How does a nanobody hold on to a surface that is greasy in the middle and charged around the edges? That was the problem posed by this site on a polymerase beta nucleotidyltransferase domain-containing protein from Candidatus Brocadiales. Nonpolar side chains from helices and strands lay beside an open stretch of backbone, with lysines, glutamates and an arginine nearby. All structures and binding outcomes described here were computed rather than measured.

The target sequence was: MDIQNIIREIKRANEVEERRIKDRIAQAIKEVERLKVDFLNIDKDMEKMVLFGSLAEINIESVYFDIDIAVKSKKYYQLVRRALQSDFKVDVVDLDSIHERIKKNIIEKGMIVYEKREG

The starting nanobody, numbered sequentially rather than by an antibody scheme, was: QVQLVESGGGLVQAGASLRLSCAASGSVNKYLNADMGWYRQAPGKQRELVAAIFWVLGETNYADSVKGRFTISRDRAKNMVYLQMNSLKPEDTAVYYCNFRTLAGPEPEESWGQGTQVTVSS

Structure prediction before any mutation:
């Protein structure tokens, strides 16, 4: 058994997996942008949309991850229904309904997808 | 609000290299849909895109006139964007501006640096 051949095969497999993860992350980011558009079509007065969790922290070690979205919207349940139509597993939380500690973490570590400006 | 400060410009001869740096203040990491990039404006010409990078994923885009010679990169931990300019030509002479652009509201928002002069002599 040739150890250098084994090391080369491990390196190749790691490079392929890293590429798959990168591609899946890019697809997820595009899905978040599509969800932004559709959410605003459902609720033109949506106040906030925040991406959080492993995708927002760019801490993804496999292609199997959730898209975690927090919203401030008067039409929350309609947004959840739209999110269920995604090919990704999209978890939508209501910023007005979660514990303050969780809300603070989401705001601190998350990425703003949409924020309505008061001008 | 994002503030941008460029550095690294100067006077060089054709064929030389320069590296521009852009330091971003504030929280450029706060926005999902954010681009950073370099624009340039030569005397008597309009400001034109040179290179852009999607801040989160690092995907790049270049003007045809600089492809193969210029490389944009970023360091998200340091809030830095760089432009490596190789094989410089007199036509590259311009003021180079760092730009930040985000689509996180009803309309796009931009920030610009003050500019840094690059002069390439024959």

At the outset, the binder's K30 and L32 in CDR1 made backbone hydrogen bonds with target I112, and L32 nestled among target I29, V32, L51, M111 and V113. CDR2 rested against a helix and M111, while CDR3 ran along target Y114 to R117.

## Positions 104 and 109

We began in CDR3, with A to L at position 104 and E to W at position 109. The alanine had a backbone hydrogen bond with target E115, and the glutamate a salt bridge with target R117.

Predicted affinity decreased sharply. L104 now touched target I112 and W109 lay against R117, but both polar links were gone, as was the contact between binder P106 and target Y114. Added bulk apparently could not replace them.

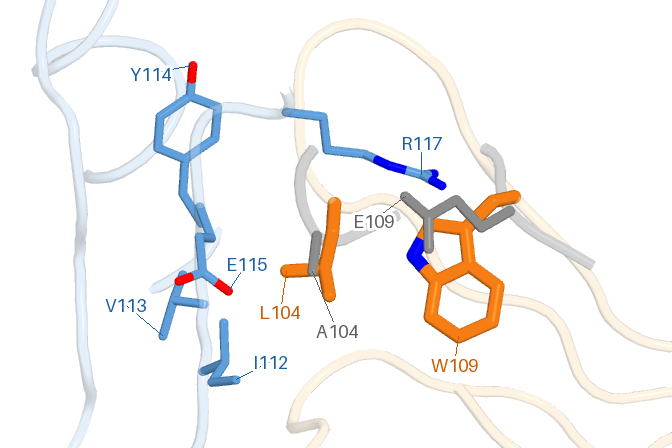
A to L at position 104 and E to W at position 109 near target I112, E115 and R117, with old side chains gray, new ones orange and target residues blue. These views use one predicted model apiece and draw its polar contacts as dashes; the text follows the consensus of the predictions, so the two can differ.

## Positions 29 and 110

Next came N to G at position 29 in CDR1 and E to N at position 110 in CDR3. The asparagine only grazed target M111, and the glutamate had no lasting partner.

The pair was predicted to be neutral and was not kept. Contacts were unchanged, suggesting that both positions were peripheral.

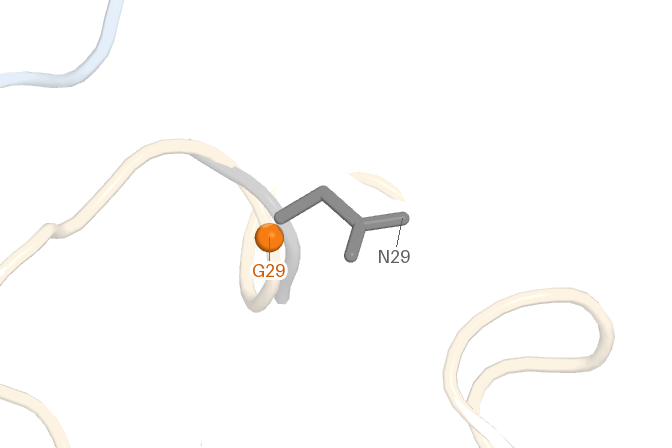
N to G at position 29, with no target residue close enough to draw.

## Position 56

In CDR2, the mutation was V to Y at position 56, where valine had touched only target M111.

This variant scored above the starting nanobody and became the working design. The tyrosine reached target I25, I29, L55, I58 and M111, and hydrogen-bonded to the L55 backbone. Binder R76 also met target I58, although binder L57 and P106 lost some packing. The ring probably filled a nonpolar patch that valine could not span.

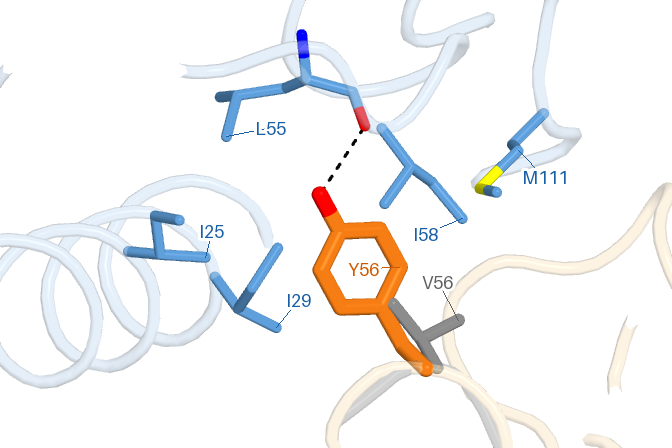
V to Y at position 56, with target I25, I29, L55, I58 and M111.

## Positions 33 and 57

This variant combined N to I at position 33 in CDR1 with L to I at position 57 in CDR2. The old residues leaned on target E33 and A26, respectively.

Together they were predicted to be harmful. I33 stayed against the target glutamate, while I57 traded A26 for I29, and binder F54 and Y56 lost contacts. Either a greasy group beside a charge or a disturbed CDR2 could have been responsible.

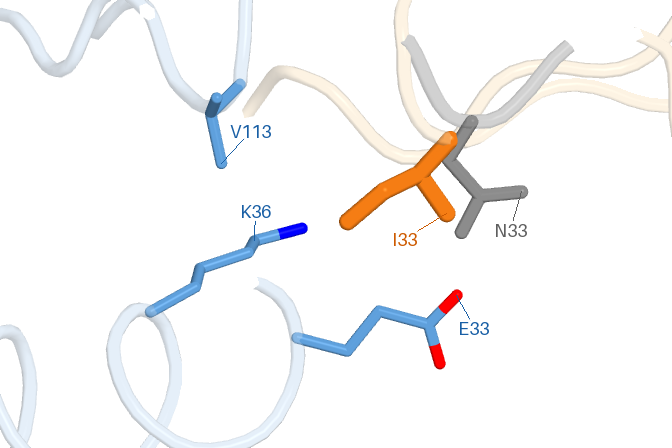
N to I at position 33, with target E33, K36 and V113.

## Positions 54 and 103

Here we had F to S at position 54 in CDR2 and L to Q at position 103 in CDR3. The phenylalanine lay against target I29, and the leucine's backbone bonded to target K36.

Predicted affinity increased, and both mutations were carried forward. S54 made no steady contact, and Q103 kept the backbone bond. Binder L57 regained target I29 and binder P106 regained Y114, while Y56 lost target I58. The loops may have settled better, though neither mutation could be credited alone.

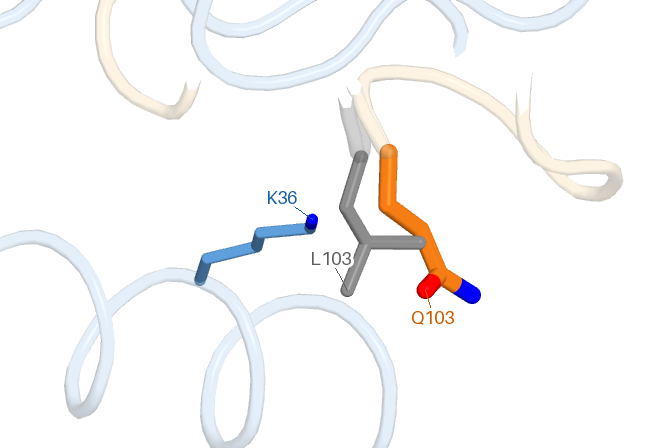
L to Q at position 103, with target K36.

## Positions 103 and 105

In CDR3, Q to G at position 103 came with G to F at position 105. The glutamine's backbone held target K36, while the glycine merely brushed Y114 and E115.

The variant scored level with the working design, which stayed in place. The K36 bond survived, F105 covered target E115 and R117, and binder P106 reached target K116. Perhaps a more flexible backbone offset the extra packing.

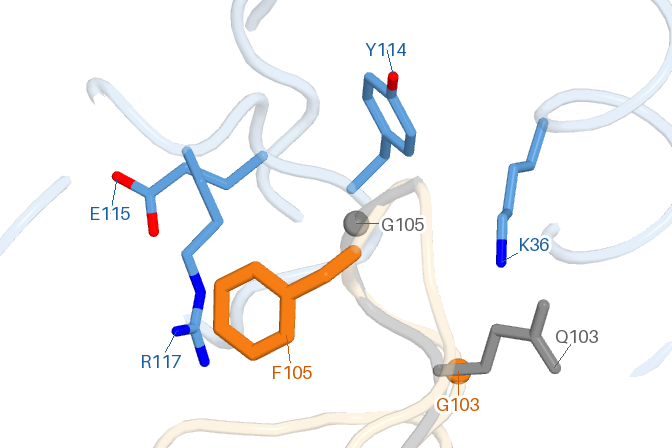
Q to G at position 103 and G to F at position 105, with target K36, Y114, E115 and R117.

## Position 29

N to G at position 29 returned alone, removing a side chain that skimmed target M111.

It was predicted to be harmless, but brought no gain and was left out. Glycine made the same faint contact, so the asparagine seemed dispensable.

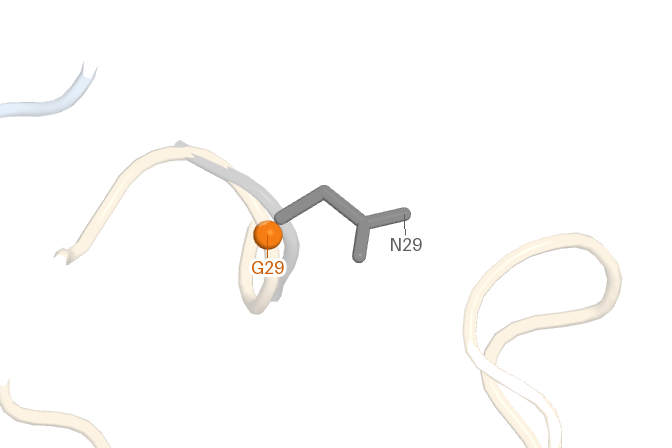
N to G at position 29, with no target residue within drawing range.

## Positions 56 and 57

Back in CDR2, Y to D at position 56 accompanied L to I at position 57. The tyrosine held the nonpolar patch and target L55's backbone, and the leucine touched target A26 and I29.

The combination was predicted to be strongly deleterious, and the model could not place the nanobody reliably. Putting a charge in that greasy patch was a plausible cause, although isoleucine may have contributed.

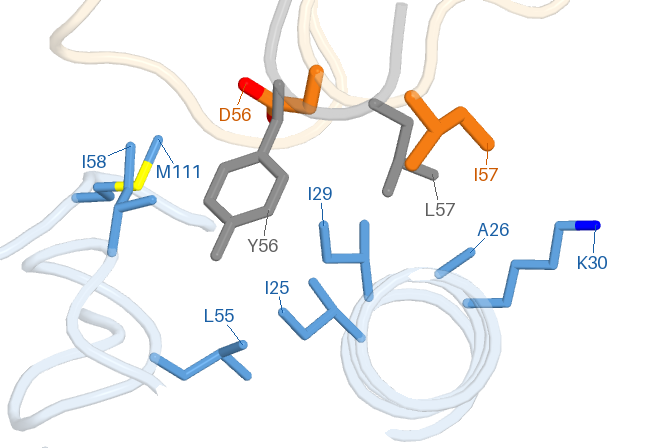
Y to D at position 56 and L to I at position 57, with target I25, A26, I29, L55 and M111.

## Positions 31 and 104

The mutations were Y to F at position 31 in CDR1 and A to G at position 104. The tyrosine rested on target I112, and the alanine paired with the backbone of target E115.

This variant scored below the working design. Both interactions persisted, so the contacts offered no explanation.

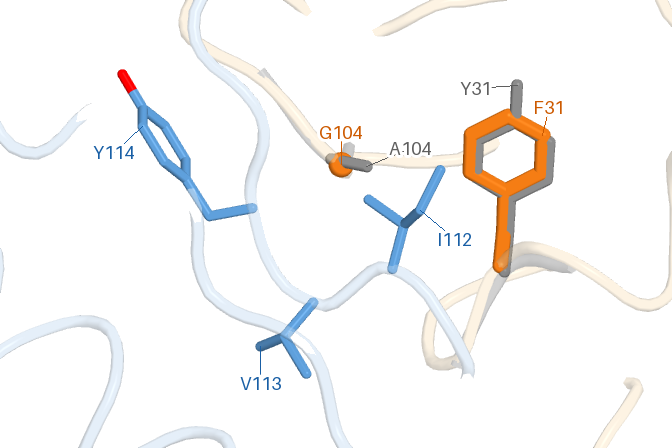
Y to F at position 31 and A to G at position 104, with target I112, V113 and Y114.

## Positions 33 and 105

Then came N to D at position 33 with G to F at position 105. The asparagine by now only skirted target E33, K36 and V113, and the glycine lightly touched Y114 and E115.

The pair was predicted to be beneficial and entered the working design. F105 lay across target E115 and R117, and binder P106 gained target K116. D33 sat near target E33, a normally unfavorable pairing of like charges. The packing seemed the likelier benefit, but F105 had earlier been part of a neutral pair, so the credit remained uncertain.

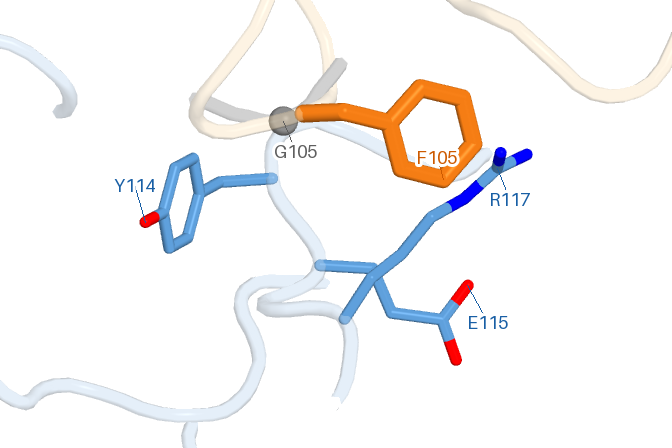
G to F at position 105, with target Y114, E115 and R117.

## Positions 56 and 104

Y to F at position 56 was paired with A to L at position 104. The old residues hydrogen-bonded to the backbones of target L55 and E115, respectively.

Predicted affinity decreased steeply, and no dependable binding arrangement emerged. Phenylalanine lacked tyrosine's hydroxyl, but L104 had also featured in an earlier large loss, so either could have been at fault.

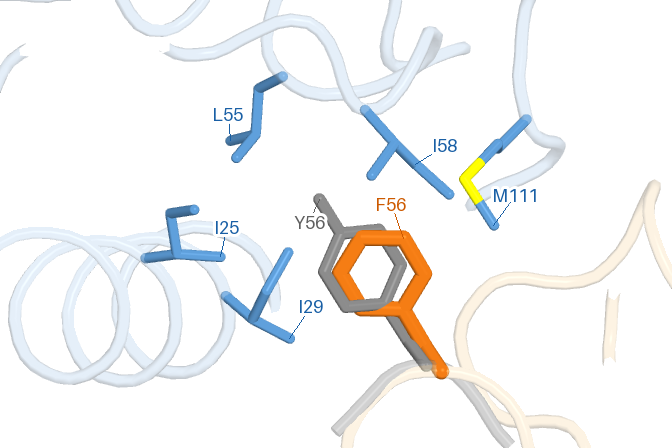
Y to F at position 56, with target I25, I29, L55, I58 and M111.

## Position 57

L to Y at position 57 stood alone, replacing the leucine against target A26 and I29.

It scored far below the working design. Tyrosine touched the same residues, leaving the loss unexplained by contacts, though its ring may have fitted poorly against the helix.

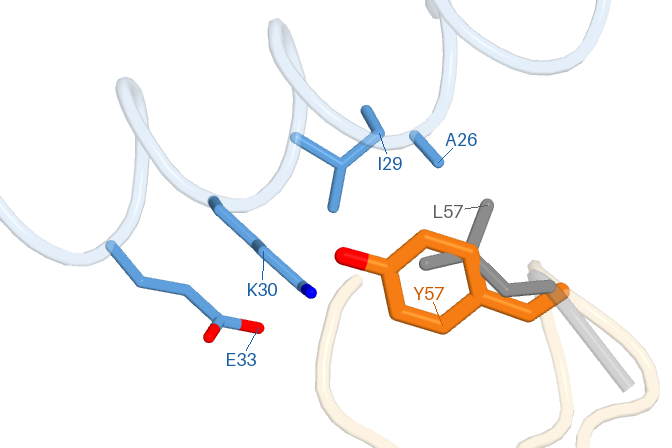
L to Y at position 57, with target A26, I29, K30 and E33.

## Positions 57 and 105

L to I at position 57 came with F to L at position 105. The old leucine met target A26 and I29, and the phenylalanine covered E115 and R117.

This was predicted to be harmful. I57 kept both partners, while L105 retained only R117. Reduced coverage may have mattered, but isoleucine had also appeared in other losing pairs.

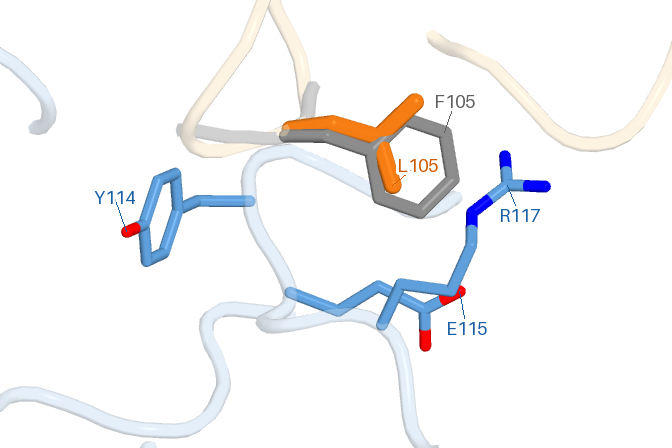
F to L at position 105, with target Y114, E115 and R117.

## Position 56

Y to L at position 56 replaced the ring that touched target I25, I29 and M111 and bonded to L55.

Predicted affinity decreased. Leucine contacted I29, I58 and M111 but missed I25 and the hydrogen bond. Binder K30 gained packing on target I112, while binder L32 lost L51. Nonpolar character alone seemed insufficient here.

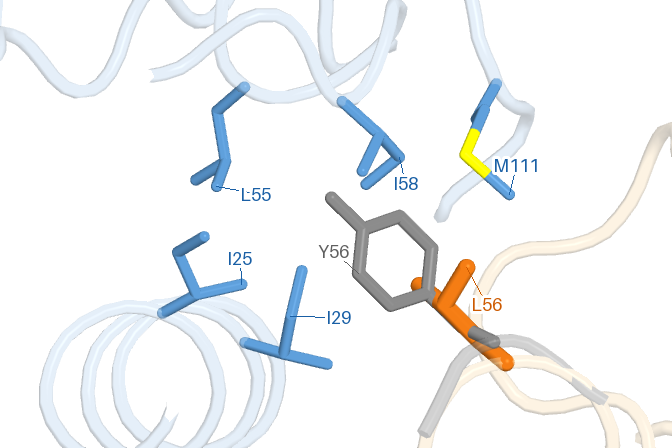
Y to L at position 56, with target I25, I29, L55, I58 and M111.

## Position 105

F to W at position 105 enlarged the ring lying over target E115 and R117.

The mutation was predicted to be deleterious. Tryptophan kept the same partners, so any penalty perhaps came from shape rather than lost contacts.

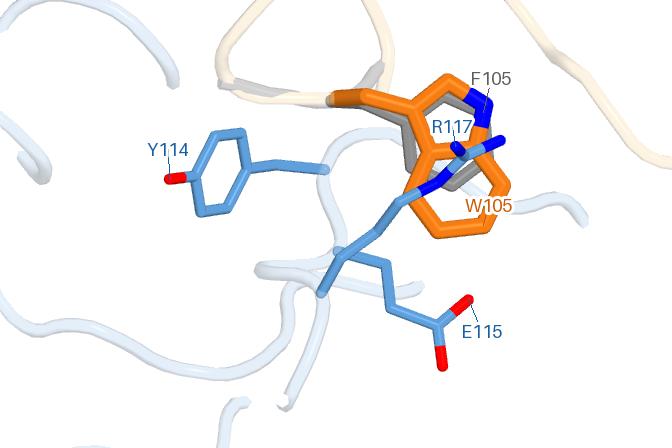
F to W at position 105, with target Y114, E115 and R117.

## Positions 33 and 105

D to E at position 33 joined F to Y at position 105. The aspartate sat near target E33, and the phenylalanine on target E115 and R117.

The variant scored below the working design. The new glutamate formed a salt bridge with target K36 but pressed against the target's own E33. Y105 shifted to target Y114 and hydrogen-bonded to K36. Binder Q103 lost its K36 bond, and binder K30 lost bonds to the target E108 and G110 backbones while gaining packing on I112. The new interactions apparently did not repay those displaced.

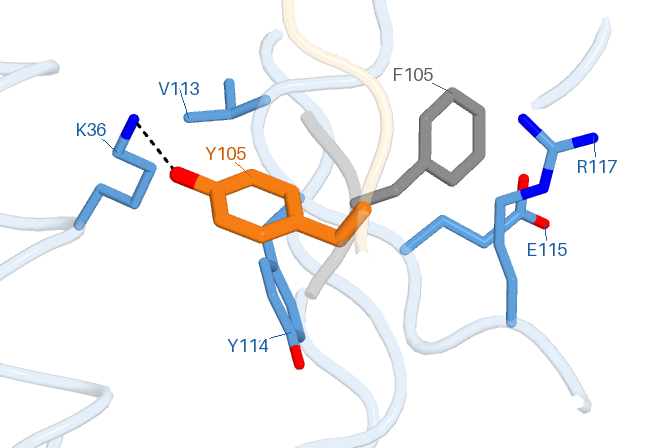
F to Y at position 105, with target K36, Y114, E115 and R117.

## What the target wanted

The best design carried D33, S54, Y56, Q103 and F105. It scored far above the starting nanobody, with a confidently modelled interface.

Its sequence was: QVQLVESGGGLVQAGASLRLSCAASGSVNKYLDADMGWYRQAPGKQRELVAAISWYLGETNYADSVKGRFTISRDRAKNMVYLQMNSLKPEDTAVYYCNFRTQAFPEPEESWGQGTQVTVSS

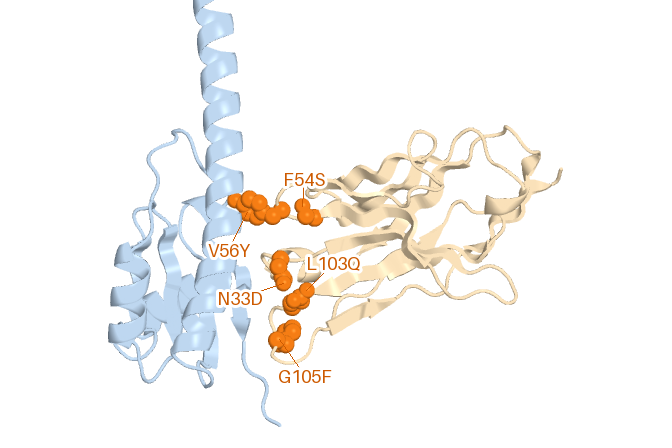
The whole final complex, with the target pale blue, the binder pale orange and side chains that differ from the start as orange spheres.

The predictions favored a nonpolar center framed by backbone hydrogen bonds. In CDR1, K30, Y31 and L32 gripped target I112, with L32 among the nonpolar side chains and K30 also bonding to the target I107, E108 and G110 backbones, although K30 and L32 were never varied. CDR2 did best with tyrosine at 56, offering both a ring and a hydroxyl, and leucine at 57 against the helix. CDR3 did best with Q103's backbone on target K36, alanine at 104, phenylalanine at 105 beside P106, and E109 paired with target R117.

The predictions argued against leucine at binder position 56, tyrosine at 57 and tryptophan at 105. Less certainly, because they came in pairs, they disfavored a charge at 56, isoleucine at 57, leucine at 104 and giving up the salt bridge at 109.